The starting design is a 73-residue helical minibinder set against a YueI family protein from a Peptococcaceae bacterium. All structures here are generated by a model, and the effects on binding are predicted from them, not measured.

Target: MSNDWEKERLKNFAAKSELEQTIAVGIHGTPELKYEEKRRHLGEFRERVLKLLTKGQVMENKIYQEIVEALQDQRATKMLIHGDIAYRFRSKYQKIANELKKPYTIVHDPELKGDVGLVIASDQAVDVEDIYI

Starting design: MEELRRRLEAAIRELQRNLPYLPKRRALYLIKHARLFLRKIERIREIEPQEAKEVIQAAERNLREVARELAAQ

Structure prediction before any mutation:
């Protein structure tokens, strides 16, 4: 019973012709790729990410100006921070977000994967290719 | 904090006991989150007060979701 809807989506995708599968993947990615992208981007769609930091970068004793610039972007609607990052490291970015009146969320989610610690995101697709510093 | 820990442990036991009768993906999601919060509250004295408050609030939200799921069975 569990995963039946995911299995059904996979069967429907697999039943498509090779050409239709190629087009669908080229435009939207597979359902599994979208799930993996979100897990690696603190729960956010990859196409909505403006800029990110790794966990190690958040914990450095400095502020990356690229994050400040991303928060100032009109398209930026939120900041997400990995819940495993201690307050003493993330508080500097939380203060900046508050000063710029951008909301933030601390993401407590055991299914997150990868090394991303902080994400600046839009509520719409922005399709930025260079999101790492 | 002892009480929050006991509530999270009880929630896991109840979800596991009722797993055959619940939406399985949802039940497993709630179990994984409860286990995450158990790990975080185990170290609650080592984290800053603001962080502790955030963890407690998130854990309490998880417990409310568990109660809602079990009641809906």
């Amino acid at each position: 019973m569990s995963n039946d809807w995911e299995k059904e989506r996979l069967k429907n995708f697999a039943a498509k012709s090779e050409l239709e599968q190629t087009i669908a993947v080229g435009i939207h990615g597979t359902p599994e790729l979208k799930y993996e992208e979100k897990r690696r981007h603190l729960g956010e769609f990859r196409e909505r990410v403006l800029k990110l930091l790794t966990k190690g970068q958040v914990m450095e004793n400095k502020i990356y100006q690229e994050i400040v610039e991303a928060l100032q972007d009109q398209r930026a609607t939120k900041m997400l921070i990995h819940g495993d990052i201690a307050y003493r490291f993330r508080s500097k970015y939380q203060k900046i977000a508050n000063e710029l009146k951008k909301p933030y969320t601390i993401v407590h989610d055991p299914e997150l994967k990868g090394d991303v610690g902080l994400v600046i995101a839009s509520d719409q697709a922005v399709d930025v290719e260079d999101i790492y510093i | 904090m002892e009480e929050l820990r006991r509530r999270l442990e009880a929630a896991i036991r109840e979800l596991q006991r009722n797993l055959p009768y619940l939406p399985k993906r949802r039940a497993l999601y709630l179990i994984k989150h409860a286990r995450l919060f158990l790990r975080k509250i185990e170290r609650i004295r080592e984290i800053e007060p603001q962080e502790a408050k955030e963890v407690i609030q998130a854990a309490e939200r998880n417990l409310r979701e568990v109660a809602r799921e079990l009641a809906a069975q």

The binder's second helix lies along a target loop: H33, L36 and F37 rest against the target's H108–P110 stretch, while K32 and R25 form salt bridges with its E111 and E6. Binder K40 pairs with target D84, hydrogen-bonds to the backbone of G83 and leans on H108. Binder E48, in a loop, and Q50 and E51, on the third helix, gather around target Y87. Further along, binder E54 pairs with target R90, and A58 meets H108.

Each candidate is made from the current lead, initially this design, and compared with it. All changes are in the binder.

Is L36D/K40I predicted to outperform the current lead at binding? No, it underperforms badly. L36 provided a nonpolar surface for target H108, D109 and P110, and aspartate would put a negative charge beside that acidic loop. Isoleucine cannot reproduce K40's bonds to target D84 and G83. The candidate has no reliable pose, and either change could be responsible.

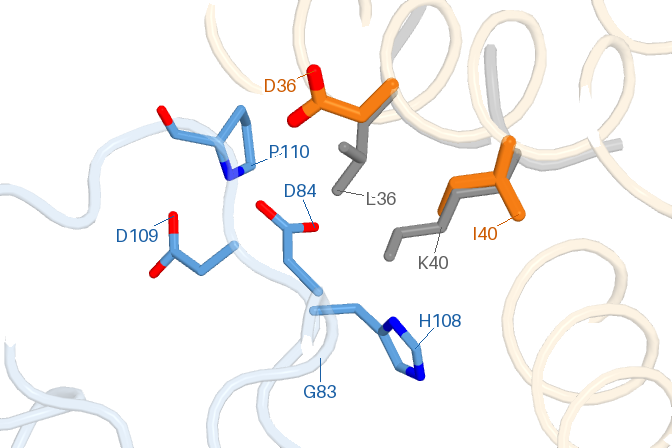
L36D/K40I laid onto the lead's pose near target G83, D84 and H108–P110, with old side chains gray, new ones orange and target residues blue. Dashes in these pictures mark polar contacts in a single prediction; some don't hold up in repeat predictions, and the text doesn't count them.

In which direction does K24Y/K32R push predicted binding? Nowhere; it stays about level. Position 24, on the second helix, makes no lasting contact as lysine or tyrosine. Arginine at 32 keeps the salt bridge with target E111 but no longer packs against it, and the pose shifts. Preserving the positive charge may be enough here. The lead is unchanged.

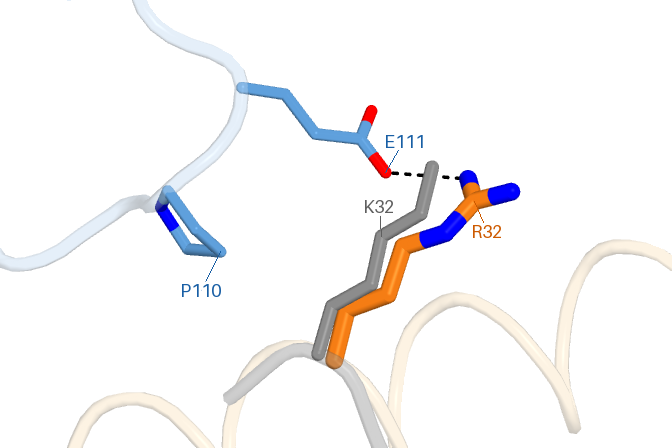
K32R with target P110 and E111.

Suppose we need a binder at least as good as the current lead: is E48Y expected to clear that bar? No, it falls short. Binder E48 lies against target Y87 and R88, where an acid plausibly suits the nearby arginine. Tyrosine removes that charge and adds bulk, though no dependable pose emerges to show which matters.

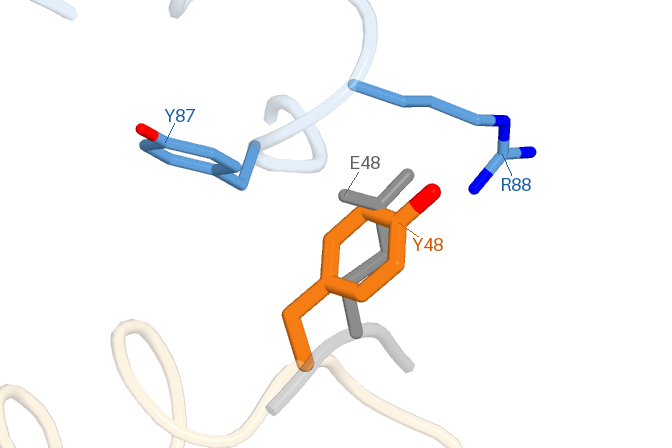
E48Y with target Y87 and R88.

Does E54D leave modelled binding intact? No, it impairs it. Aspartate has the same charge as the glutamate that pairs with target R90, but is one carbon shorter. The candidate's placement is uncertain, so the likely lesson, that this third-helix position needs reach as well as charge, is an inference.

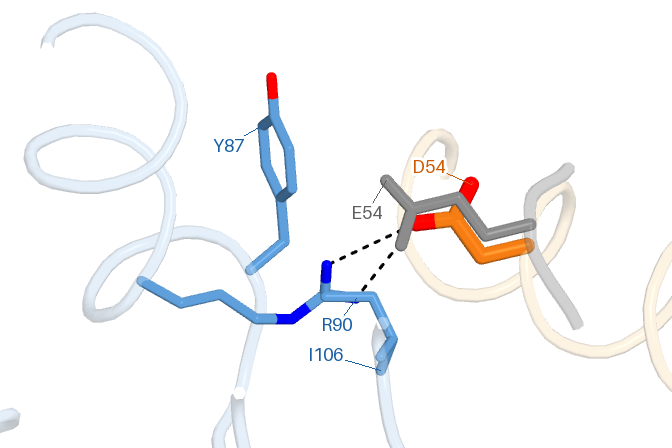
E54D with target Y87, R90 and I106.

Should R25K/E51W bind better than the current lead, by prediction? No, it does far worse, and finds no convincing pose. Lysine could in principle keep R25's salt bridge with target E6. Tryptophan is the more drastic change, putting a large ring where E51 hydrogen-bonds to the backbone of target Y87, but the two effects cannot be separated.

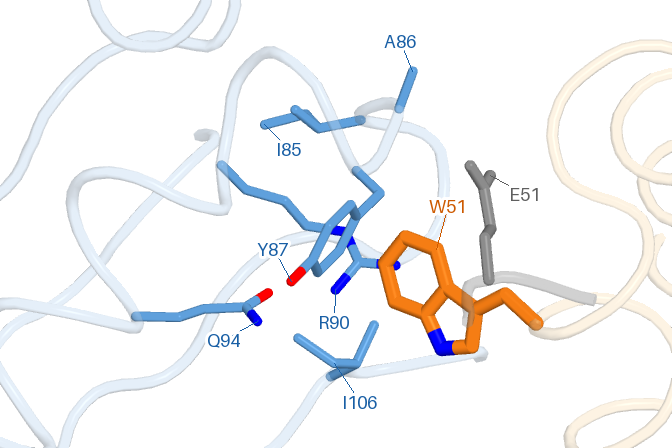
E51W laid onto the lead's pose near target I85, A86, Y87 and R90.

Which way does K32L/E51T move computed binding? Sharply downward. Leucine cannot form K32's salt bridge with target E111, and threonine may be too short to reach the Y87 backbone as E51 does. Polar links on both helices are thus at risk together, and the model cannot place the binder with any certainty.

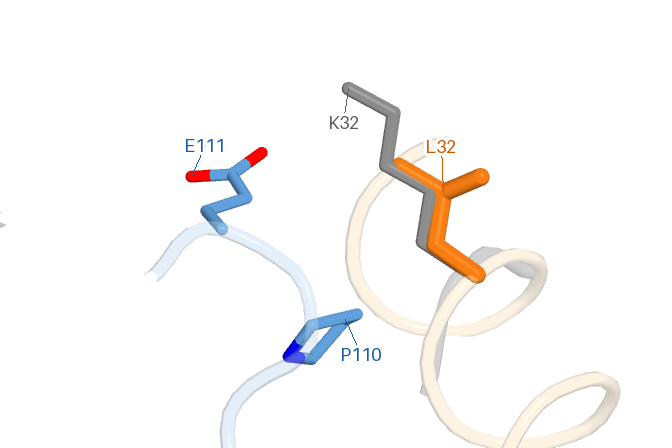
K32L laid onto the lead's pose beside target P110 and E111.

Does H33K meet the standard of the current lead in predicted binding? Yes, and surpasses it by a wide margin. Histidine rested on target D109 and P110; lysine touches only P110, but the binder settles differently. Its Y29 now lies against D109 and hydrogen-bonds to it, and K32 reaches P110. Binder E54 gives up target R90 and packs on I106, and in this pose also hydrogen-bonds to H108.

A flexible, positive side chain probably suits a loop bearing D109 and E111, although K33 forms no salt bridge itself. H33K is carried forward in the new lead.

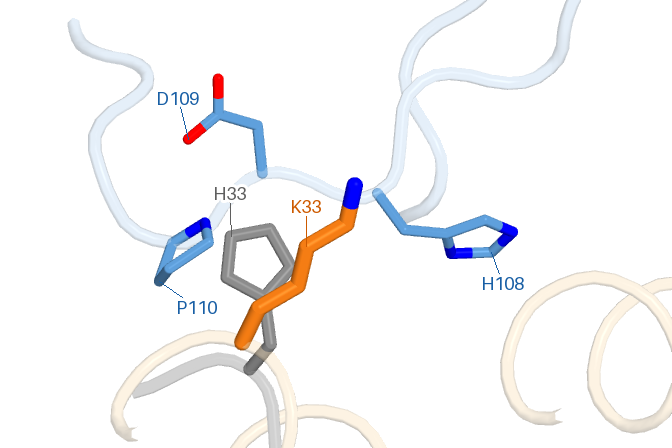
H33K with target H108, D109 and P110.

Is binding expected to survive L36Y unharmed? No, it suffers greatly. Tyrosine keeps leucine's contacts with target H108 and P110 and adds a hydrogen bond to D84, but loses D109. Binder K40 stops packing on H108, while E54 drops its contact with I106 and its bond to H108, returning to R90. The larger ring seems to disturb its neighbours more than its new bond can repay.

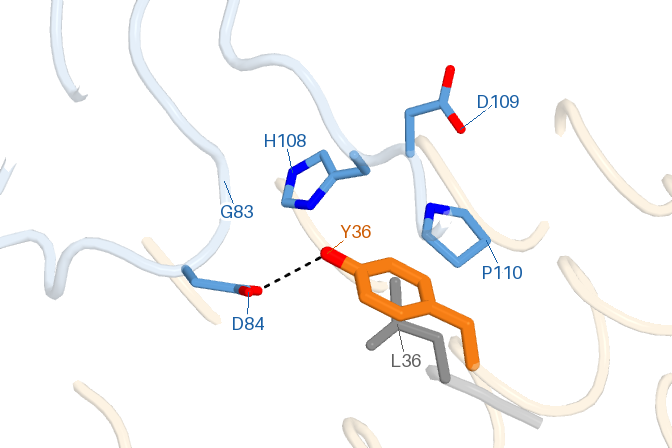
L36Y with target G83, D84 and H108–P110.

Does R25Q/Y29T beat the current lead in modelled binding? No, it trails far behind. In the lead, R25 only grazes target D4, and glutamine makes no stable contact. Y29 spans target D109, P110 and E111 and bonds to D109, whereas threonine just brushes E111. Binder K40 gains a hydrogen bond to H108, but losing the ring probably outweighs it, though neither change is tested alone.

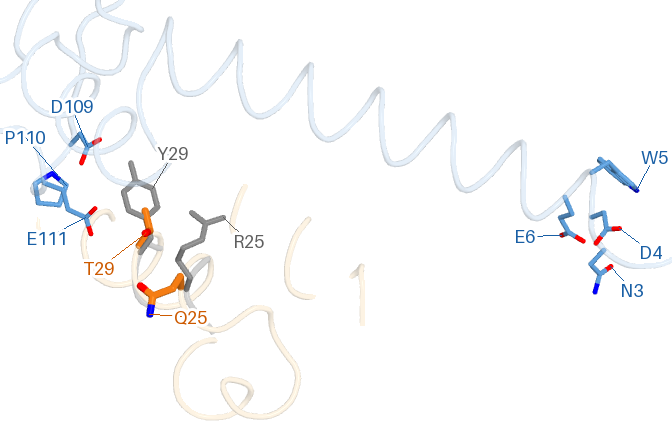
R25Q/Y29T with target D4, E6 and D109–E111.

Where does K33E send predicted binding? Steeply down. Glutamate rests on target P110 just as lysine does, but brings the opposite charge close to acidic D109 and E111. Binder L36 loses D109, and E54 trades its I106 contact and H108 bond for R90; a new bond from K40 to H108 does not make up for it. This supports the idea that charge matters at position 33.

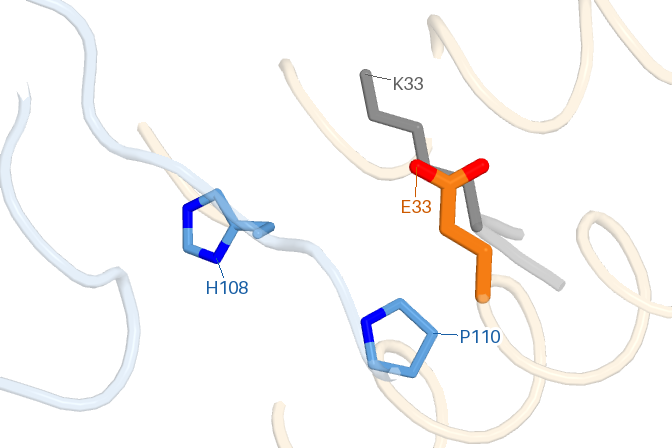
K33E with target H108 and P110.

If only a binder as good as the current lead will do, is K33S/E54Y predicted to qualify? No, it misses by a long way. Serine removes the charge and length of the lysine over target P110. Tyrosine puts a rigid ring where E54 fits against target I106 and bonds to H108. With no trustworthy pose, the loss cannot be assigned to either.

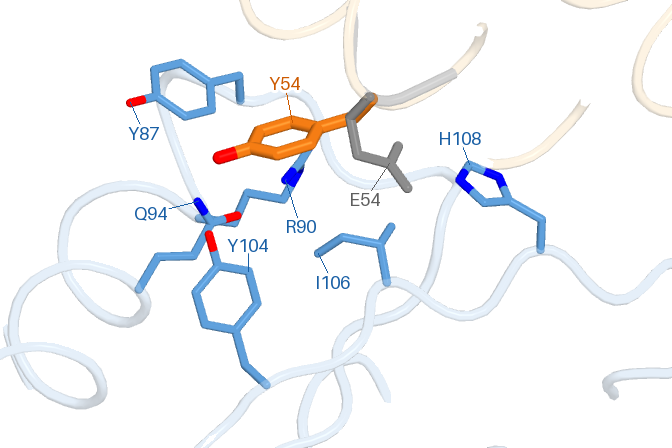
E54Y laid onto the lead's pose near target Y87, R90, I106 and H108.

Does K33S/K40R preserve computed binding? No, it weakens it severely. Serine still touches target P110. Arginine retains K40's links to G83, D84 and H108, adding packing on G83 and a hydrogen bond to H108. Yet binder E54 leaves I106 and H108 for R90. That resembles the response to K33E, so losing K33 is a plausible cause, but arginine may contribute too.

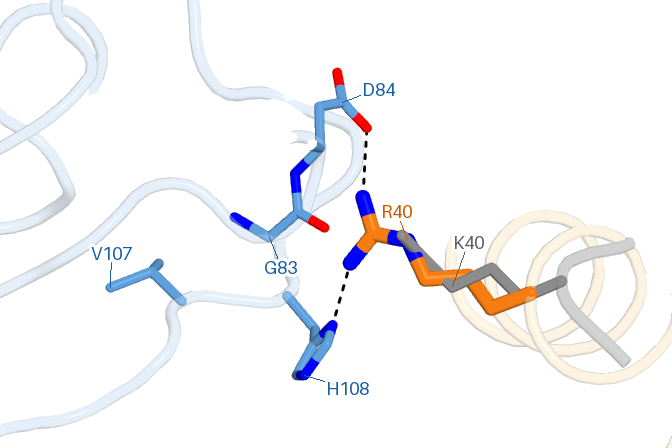
K40R with target G83, D84, V107 and H108.

Is K24P expected to outdo the current lead at binding? No, they perform alike. Neither lysine nor proline holds a contact with the target. Proline often disrupts helices, but position 24 lies near the start of the second helix, where it is more easily accommodated. The lead stays as it is.

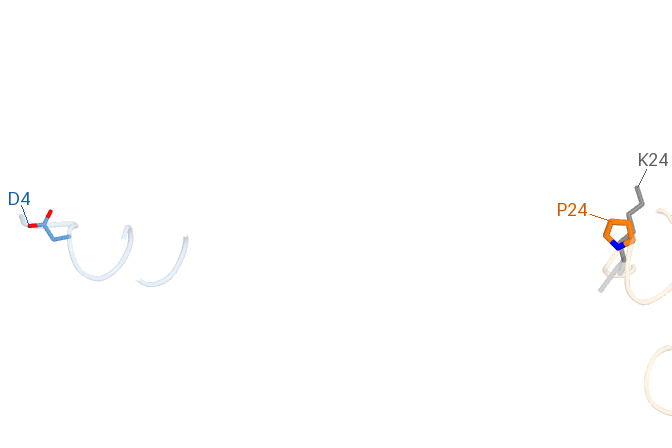
K24P with target D4.

In which direction does Y29N/K40T take modelled binding? Far downward, leaving no well-defined pose. Asparagine lacks the broad ring that Y29 lays across target D109–E111, and threonine has neither the length nor the charge that K40 offers D84. Both ends of the second helix's contact patch are probably weakened.

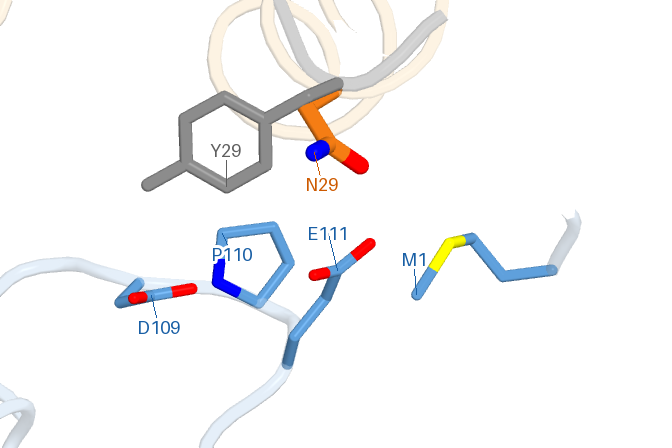
Y29N laid onto the lead's pose near target D109, P110 and E111.

Does A58E keep up with the current lead in predicted binding? No, it falls well short. Glutamate still meets target H108 from the third helix, as alanine does, but binder L36 loses D109 and P110, and E54 moves from I106 to R90. A longer, charged side chain here appears to keep the binder from seating closely on the loop.

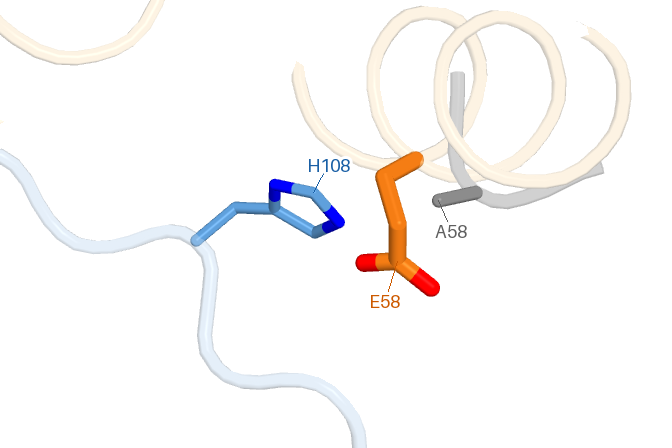
A58E with target H108.

Does K33F/K40S leave the computed affinity whole? No, it cuts it heavily. Phenylalanine could cover target P110 in place of K33, but is rigid and uncharged, while serine cannot replace K40's salt bridge with D84. Removing both positive charges from beside these acidic loops is a reasonable explanation, though no credible pose is available to check it.

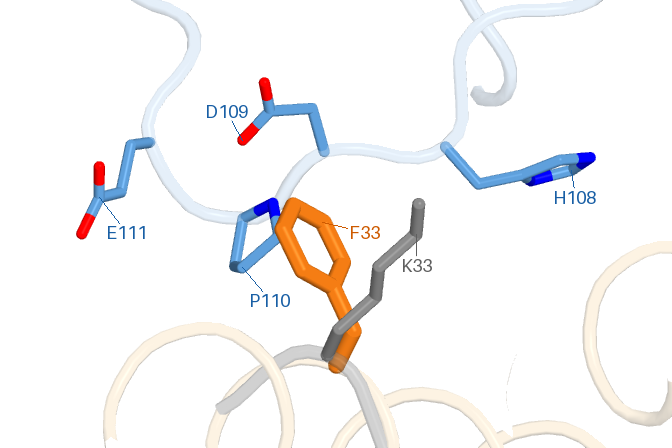
K33F laid onto the lead's pose near target H108–E111.

Is L38Q/N62A predicted to outperform the current lead? Yes, it binds better in the model. Neither position, 38 on the second helix or 62 on the third, steadily touches the target before or after, and the only difference at the interface is that binder E48 lets go of target Y87. The contacts do not explain the gain. Alanine favors helices more than asparagine does and might steady the fold, but neither change is isolated. Both are carried forward.

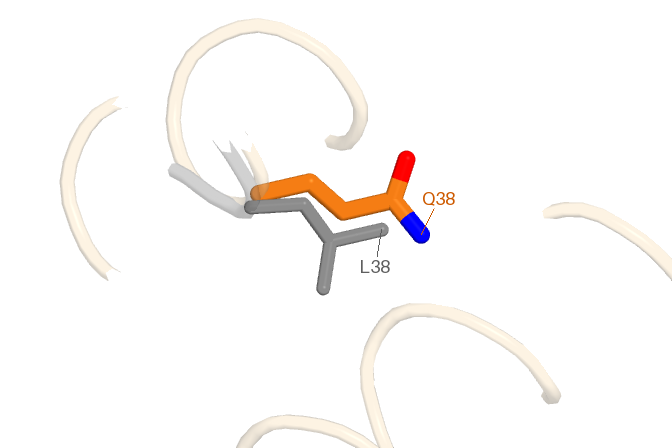
L38Q, with no target residue close enough to be drawn.

The best design overall is H33K/L38Q/N62A. It is predicted to bind far better than the starting design, and its interface is modelled with confidence.

Final design: MEELRRRLEAAIRELQRNLPYLPKRRALYLIKKARLFQRKIERIREIEPQEAKEVIQAAERALREVARELAAQ

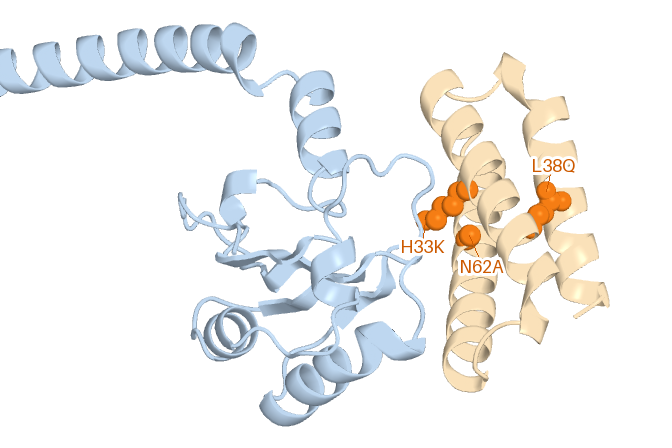
The whole final complex, with the target pale blue, the binder pale orange and side chains that differ from the start as orange spheres.

The predictions favor a binder that fits closely around the target's H108–E111 loop and answers the nearby acids with positive charge. On the second helix, that means lysine at 33 over P110, lysine or possibly arginine at 32 for E111, and lysine at 40 for D84 and the G83 backbone. Tyrosine at 29 covers D109–E111, leucine at 36 fits H108–P110, and F37 rests on H108. The evidence for 33 and 36 includes single changes; that for 29, 32 and 40 comes from pairs.

On the third helix, the favored design has a full-length glutamate at 54 against target I106 and H108, a small alanine at 58, and polar Q50 and E51 hydrogen-bonding at Y87. Away from the interface, position 24 is tolerant, and glutamine at 38 with alanine at 62 is favored as a pair.

The predictions argue against an acid at 33 or 58, tyrosine at 36 or 48, a shorter acid at 54, and combinations that strip out Y29 or the charge at 40. They also warn against judging by one added bond: several weaker candidates gain a hydrogen bond or restore the salt bridge to target R90 while losing the close fit elsewhere.